# Mutations in a nanobody designed against Protein MIX23

The target was Protein MIX23 from Neoptera.

Target sequence: MATTSVQCGDFLEFQDLLKKMRLIDDKIIYMLNTTIPTESFKGQVDPTAQCKDLFQQIESEHAHRERAITKCLNVTKEKVMHMKKLKDNGDESTTLLKNLRKEQNKLRLLQSELNIEEVVRKRTVQVYYERCRGFYKPPHMDT

Starting nanobody, numbered sequentially along the chain: QVQLVESGGGLVQPGRSLRLSCAASGYSISFFGQAWYRQAPGKQRELVASINLLGSTSYADSVKGRFTISRDNGKNTVYLQMNSLKPEDTAVYYCNVASGSYWGQGTQVTVSS

The two are predicted to dock like this:
Amino acid sequence: MATTSVQCGDFLEFQDLLKKMRLIDDKIIYMLNTTIPTESFKGQVDPTAQCKDLFQQIESEHAHRERAITKCLNVTKEKVMHMKKLKDNGDESTTLLKNLRKEQNKLRLLQSELNIEEVVRKRTVQVYYERCRGFYKPPHMDT
Amino acid sequence: QVQLVESGGGLVQPGRSLRLSCAASGYSISFFGQAWYRQAPGKQRELVASINLLGSTSYADSVKGRFTISRDNGKNTVYLQMNSLKPEDTAVYYCNVASGSYWGQGTQVTVSS
Repeated sequence: MATTSVQCGDFLEFQDLLKKMRLIDDKIIYMLNTTIPTESFKGQVDPTAQCKDLFQQIESEHAHRERAITKCLNVTKEKVMHMKKLKDNGDESTTLLKNLRKEQNKLRLLQSELNIEEVVRKRTVQVYYERCRGFYKPPHMDT
Repeated sequence: QVQLVESGGGLVQPGRSLRLSCAASGYSISFFGQAWYRQAPGKQRELVASINLLGSTSYADSVKGRFTISRDNGKNTVYLQMNSLKPEDTAVYYCNVASGSYWGQGTQVTVSS
């Protein structure tokens, strides 16, 4: 399946894109809290089918965001390693040191985005379990 | 009872366009993600396009730029616009909802001169 390429250039644009992509988790939680348990939706929506669909979306959307962050983190690690090698070989230019610091900060912020991603996933999965355990048990959820 | 009815398939020449429709009944399409799959003779069924709960779309590499998935919540219908059709797009196309829980009957698309 082809996915839209996520650029690792401007960190602020990348961060803004992640925030927009994470809105799906808010929508999933909304659906879990309104459609699964309510009497008004009985007979209109098969709760087993909806729970299966919601779990698949949790998994696929998290995997997509995690891959995007990891790709950007790896690119940034390579830039940092290269600039550190130049510094270690005696390059003391003000430009090199400024760029190294900038990329090291970007690396730290990208690691923070991975941590945020895991917090978002845990929250969504917790709500999922509470609402769907009586209807659908996803593969590998117990571990 | 959930029903998905595909329509819009047919025989067309290469380079032409078709628009597939998937009319849903027994549920609201706004509660689920939707997808189009296709299966050519002798091949495994493959995901062609998908649309998530927020309306974000994804496409197989082989159709990106040529196919567009969309939906009309008011008509409870999902669409696949297929442009610049090629002989390799020949397949039965299936509408799918709820991650494989419901499937349509399929509609044949044949691209041949």

All structures and outcomes described here were computed from models of the binding interface rather than measured.

## Ser99→Asp

In the starting design, which served as the first reference, Ser99 of CDR3 hydrogen-bonded to target Asp53 and rested against Gln56. Replacing it with aspartate was predicted to reduce affinity. The variant could not be placed reliably on the target. A carboxylate cannot donate a hydrogen bond as serine does, and it was probably repelled by Asp53.

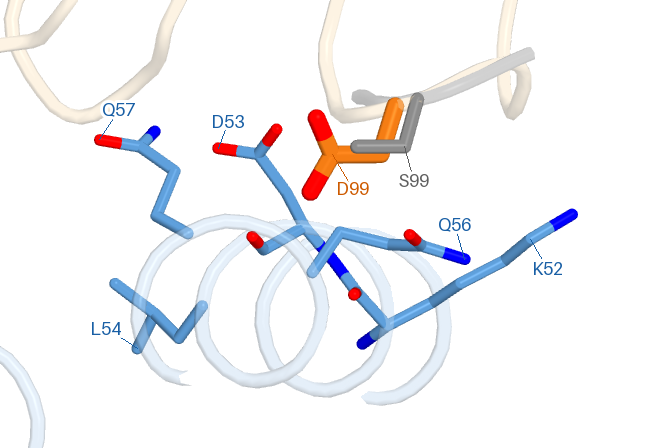
Ser99→Asp laid onto the earlier pose near target Asp53 and Gln56, with the old side chain gray, the new one orange and target residues blue. Dashes in these pictures mark polar contacts in a single prediction; the description keeps to bonds found in a majority of the models.

## Ala98→Gly/Ser101→Asp

Also in CDR3, Ala98 lay against target Ala49, while Ser101 grazed Ala49 and Lys52. The double mutation was a predicted regression from the reference, and its binding position was uncertain. Glycine may have loosened the loop, or the added charge may have been unwelcome near target Asp53.

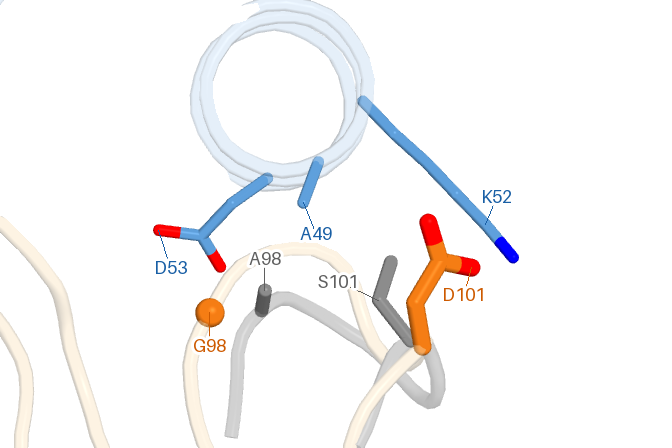
Ala98→Gly/Ser101→Asp laid onto the earlier pose beside target Ala49, Lys52 and Asp53.

## Gly33→Gln/Ser58→His

Gly33 of CDR1 bonded to target Asp53 through its backbone, and Ser58 of CDR2 had no consistent partner. Predicted binding improved after these mutations, and the variant became the reference. Gln33 kept the backbone bond, added hydrogen bonds to target Asp53 and Gln56, and leaned on Gln57. His58 hydrogen-bonded to target Glu61 and lay against His64, while binder Asn52 gained contact with target Ile24. Both longer side chains apparently reached polar partners previously out of range, although neither was tested alone.

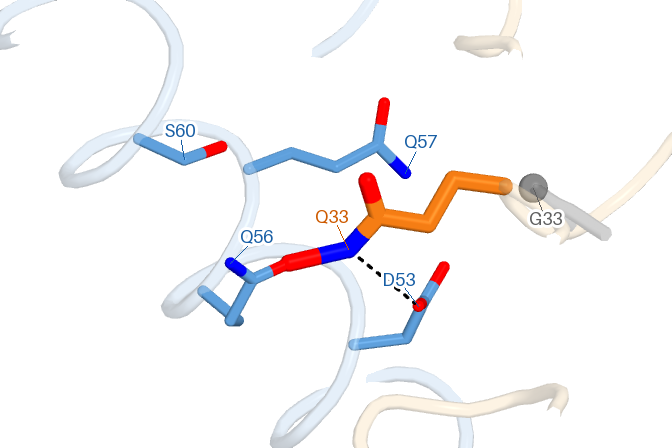
Gly33→Gln with target Asp53, Gln56, Gln57 and Ser60.

## Leu53→Phe

Leu53 of CDR2 sat against target Lys27 and Gln57, with a backbone hydrogen bond to the latter. Phenylalanine gave a large predicted loss of affinity. The ring kept those contacts and also reached target Ile24, Ile28 and Leu54, but binder Gln33 lost its bond to target Gln56. Despite the extra hydrophobic contact, the bulk may have disturbed the neighbouring polar interactions.

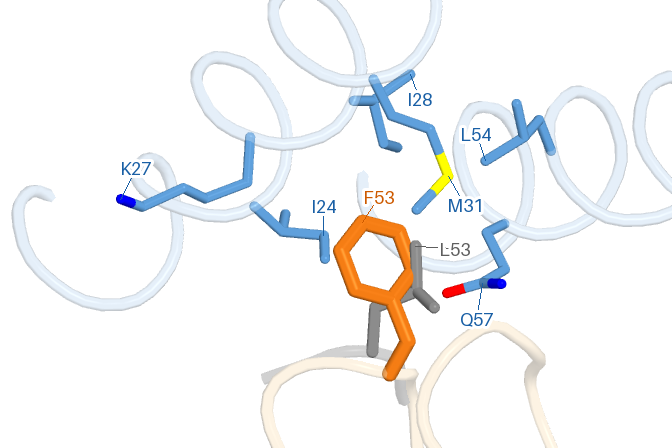
Leu53→Phe among target Ile24, Lys27, Ile28, Leu54 and Gln57.

## Ser99→Arg

In the current reference, Ser99 hydrogen-bonded to both Asp53 and Gln56 of the target. The computed effect of arginine was strongly unfavorable for binding, and no dependable arrangement of the complex emerged. Since both charges had now fared poorly, this position probably needed the compact, neutral hydroxyl more than a charge complementary to Asp53.

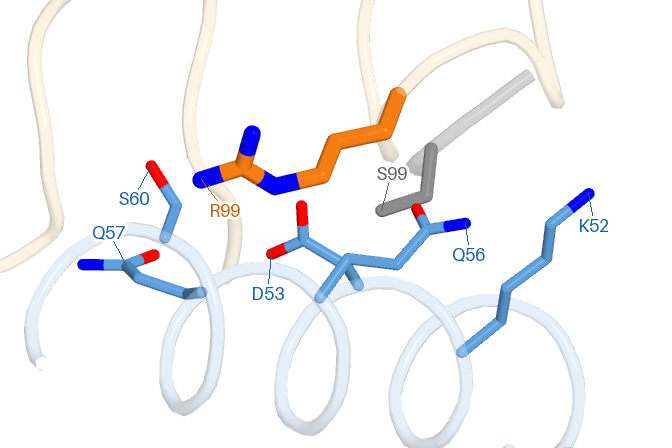
Ser99→Arg near target Lys52, Asp53 and Gln56.

## Gln33→Arg/Ser56→Leu/His58→Ser

Binder Gln33 bonded to target Asp53 and Gln56, His58 engaged target Glu61 and His64, and Ser56 of CDR2 had no regular contact. Modelled binding strength for this variant seemed lower than for the reference. Arg33 retained only the backbone bond to Asp53 and the contact with Gln57. Leu56 and Ser58 merely brushed the target's N-terminus, and binder Leu54 lost contact with target Lys27. The missing hydrogen bonds at positions 33 and 58 offered a plausible explanation.

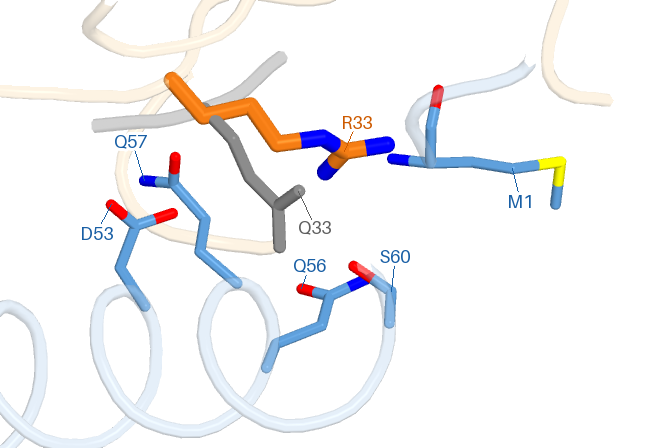
Gln33→Arg with target Asp53, Gln56 and Gln57.

## Gln33→Arg/His58→Lys/Ala98→Pro

This variant replaced Gln33 and His58, the partners of target Asp53, Gln56 and Glu61, together with Ala98, which now only skimmed target Ala49, Lys52 and Asp53. It was predicted to reduce affinity sharply, and its placement was unreliable. Positive charges near the acidic residues did not rescue the combination, and proline may have distorted the backbone next to binder Ser99.

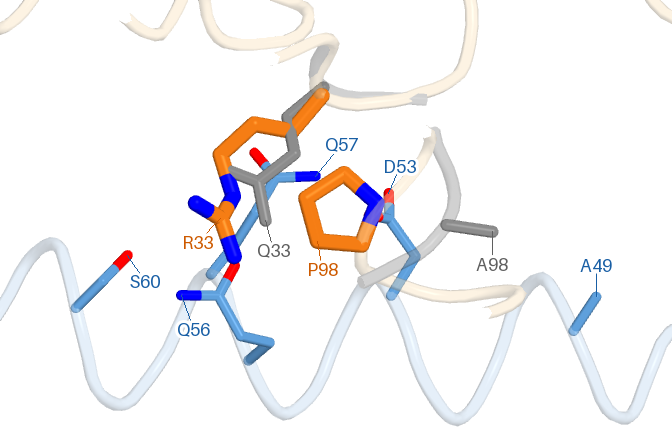
Gln33→Arg and Ala98→Pro laid onto the earlier pose near target Ala49, Asp53 and Gln56.

## Asn52→Phe/Thr57→Lys

In CDR2, Asn52 hydrogen-bonded to target Glu61 and touched Ile24, whereas Thr57 had only glancing contact with target Met1. The pair was a major predicted regression from the reference. The binder shifted, leaving Phe52 against target Gln56, Gln57 and Ser60, and Lys57 without a steady partner. Some contacts formed elsewhere, but binder Phe31 lost target Met31 and Phe41, and binder Phe32 lost Asp53. A bulky ring unable to hydrogen-bond to Glu61 may have driven the movement, though it was not tested alone.

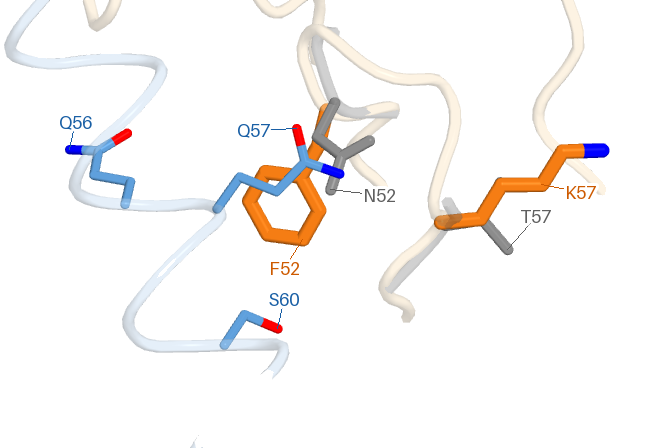
Asn52→Phe/Thr57→Lys, with the old binder laid onto the new pose beside target Gln56, Gln57 and Ser60.

## Gln33→Arg/Ala98→Pro

These mutations again replaced Gln33, bonded to target Asp53 and Gln56, and the lightly engaged Ala98, this time retaining His58. Predicted binding was greatly reduced, and the model settled on no trustworthy position. Lys58 had therefore not been necessary for the earlier loss. Because the Arg33 variant that kept Ala98 still had a defined pose, suspicion fell on proline, alone or together with arginine.

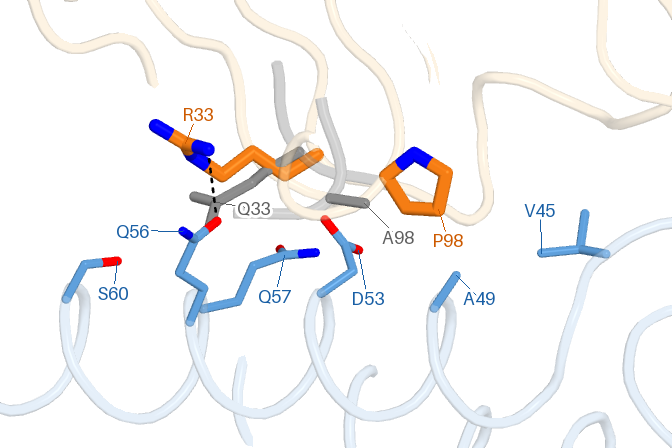
Gln33→Arg/Ala98→Pro near target Ala49, Asp53, Gln56 and Gln57.

## Thr57→Ser

Binder Thr57 made only marginal contact with target Met1. Serine gave approximate parity in predicted affinity, and the reference was kept. Ser57 grazed target Thr3, while binder Tyr102 lost contact with target Ala49. The threonine methyl group appeared to contribute little at this edge of the interface.

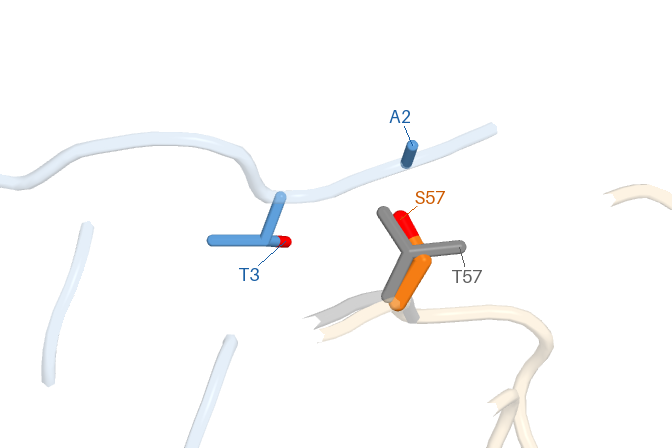
Thr57→Ser beside target Ala2 and Thr3.

## Phe31→Tyr/Leu54→Val/Ser56→Ile

Phe31 of CDR1 lay against target Met31, Thr35, Phe41 and Gln44. In CDR2, Leu54 contacted target Leu23, Ile24 and Lys27, while Ser56 remained unengaged. The combined effect was predicted to be favorable for binding, and the variant became the reference. Tyr31 met target Met31, Phe41 and Val45, and the smaller Val54 kept the leucine's partners. Ile56 reached target Met21, and binder Leu53 gained Ile24. Broader hydrophobic coverage of this helix was a likely benefit, although the individual contributions were not separated.

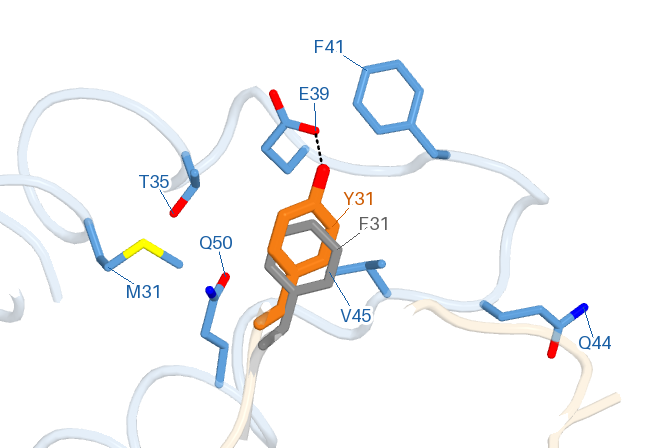
Phe31→Tyr with target Met31, Thr35, Phe41 and Val45.

## Ala98→Phe

Binder Ala98 lay just within reach of target Ala49 and Asp53. Computed binding strength with phenylalanine seemed far lower than for the reference. Phe98 rested against Ala49, and the contacts alone did not explain the loss. There may have been too little room for a ring between CDR3 and the target helix.

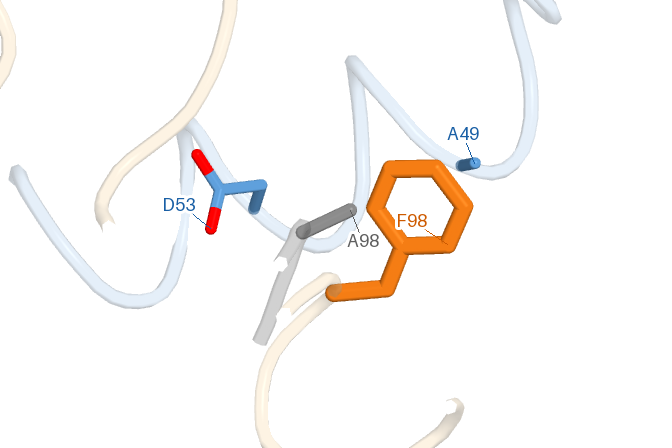
Ala98→Phe beside target Ala49 and Asp53.

## Tyr27→Val

Tyr27 of CDR1 only brushed target Gln44. Valine was predicted to enhance affinity, and this variant became the reference. Val27 itself had no persistent target contact. Elsewhere, binder Tyr31 gained target Thr35 and binder Ala98 gained Asp53, while binder Leu53 lost Ile24. The benefit was presumably indirect, perhaps because a smaller side chain let CDR1 settle differently.

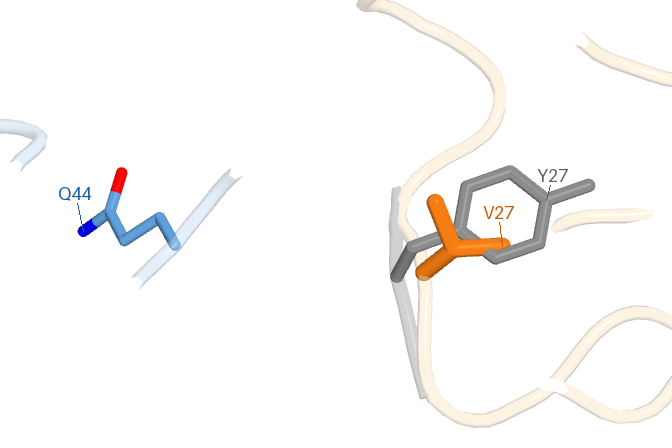
Tyr27→Val near target Gln44.

## Gly55→Ser

Gly55 of CDR2 made fleeting contact with target Met1. Serine brought essentially no predicted change from the reference, which was retained. Ser55 grazed target Ala2 instead, suggesting that a small side chain was tolerated here but found little to bind.

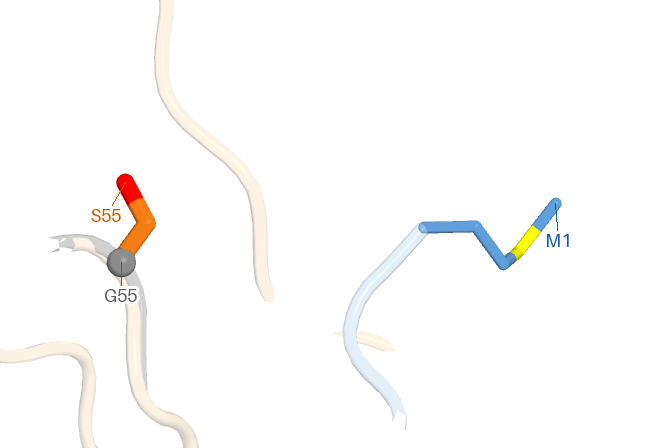
Gly55→Ser near target Met1.

## His58→Arg/Tyr102→Ile

Binder His58 hydrogen-bonded to target Glu61 and lay against His64, while Tyr102 of CDR3 contacted target Ala49. Predicted binding fell steeply after these mutations. Arg58 formed a salt bridge with Glu61 and touched target Thr3 and His64, but Ile102 had no stable partner. Binder Tyr31 gained a backbone bond to target Gln50 and Leu53 regained target Ile24, whereas Val54 lost target Leu23. The lost contacts may have outweighed the salt bridge, although neither mutation could be blamed individually.

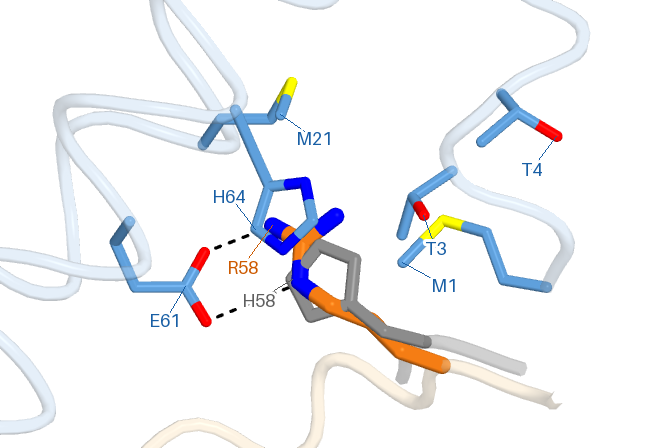
His58→Arg with target Thr3, Glu61 and His64.

## The final design

The best design overall carried Tyr27→Val/Phe31→Tyr/Gly33→Gln/Leu54→Val/Ser56→Ile/Ser58→His. It was predicted to bind far better than the starting nanobody, with a confidently modelled interface.

Final sequence: QVQLVESGGGLVQPGRSLRLSCAASGVSISYFQQAWYRQAPGKQRELVASINLVGITHYADSVKGRFTISRDNGKNTVYLQMNSLKPEDTAVYYCNVASGSYWGQGTQVTVSS

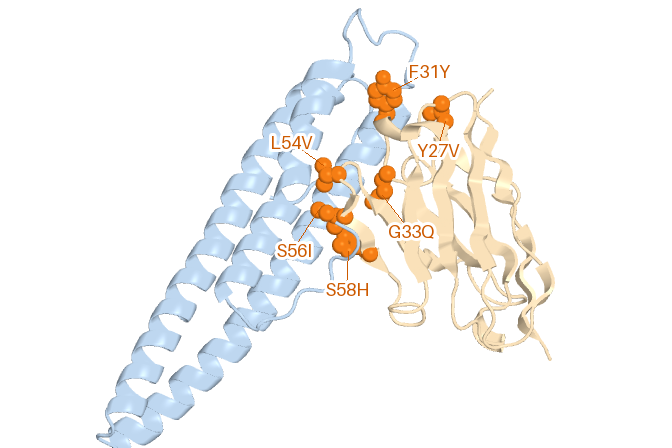
The final complex, with the target pale blue, the binder pale orange and side chains that differ from the start as orange spheres.

## What the predictions favored for MIX23

Along the target helix bearing Asp53, Gln56, Gln57 and Glu61, the predictions favored neutral hydrogen-bonding side chains. Binder Ser99 bonded to Asp53 and Gln56, while Asn52 and His58 bonded to Glu61. Gln33 retained its backbone bond to Asp53 and its contact with Gln57, although its side-chain bonds were absent from the final model.

Against target Met21, Leu23, Ile24 and Lys27, moderately sized aliphatic residues were favored, namely binder Leu53, Val54 and Ile56. Aromatic rings suited binder positions 31, 32 and 102, which together covered target Met31, Thr35, Val45, Ala49 and Gln50. Alanine remained preferred at binder position 98 and valine surpassed tyrosine at 27, while serine at 55 or 57 made little difference.

The clearest features to avoid were a charge at binder position 99 and phenylalanine at 53 or 98. Phe52, Pro98 and basic residues at 33 or 58 also appeared only in variants with weaker predicted binding, though always alongside other mutations. Neither added bulk nor a complementary charge was enough in itself to raise predicted affinity.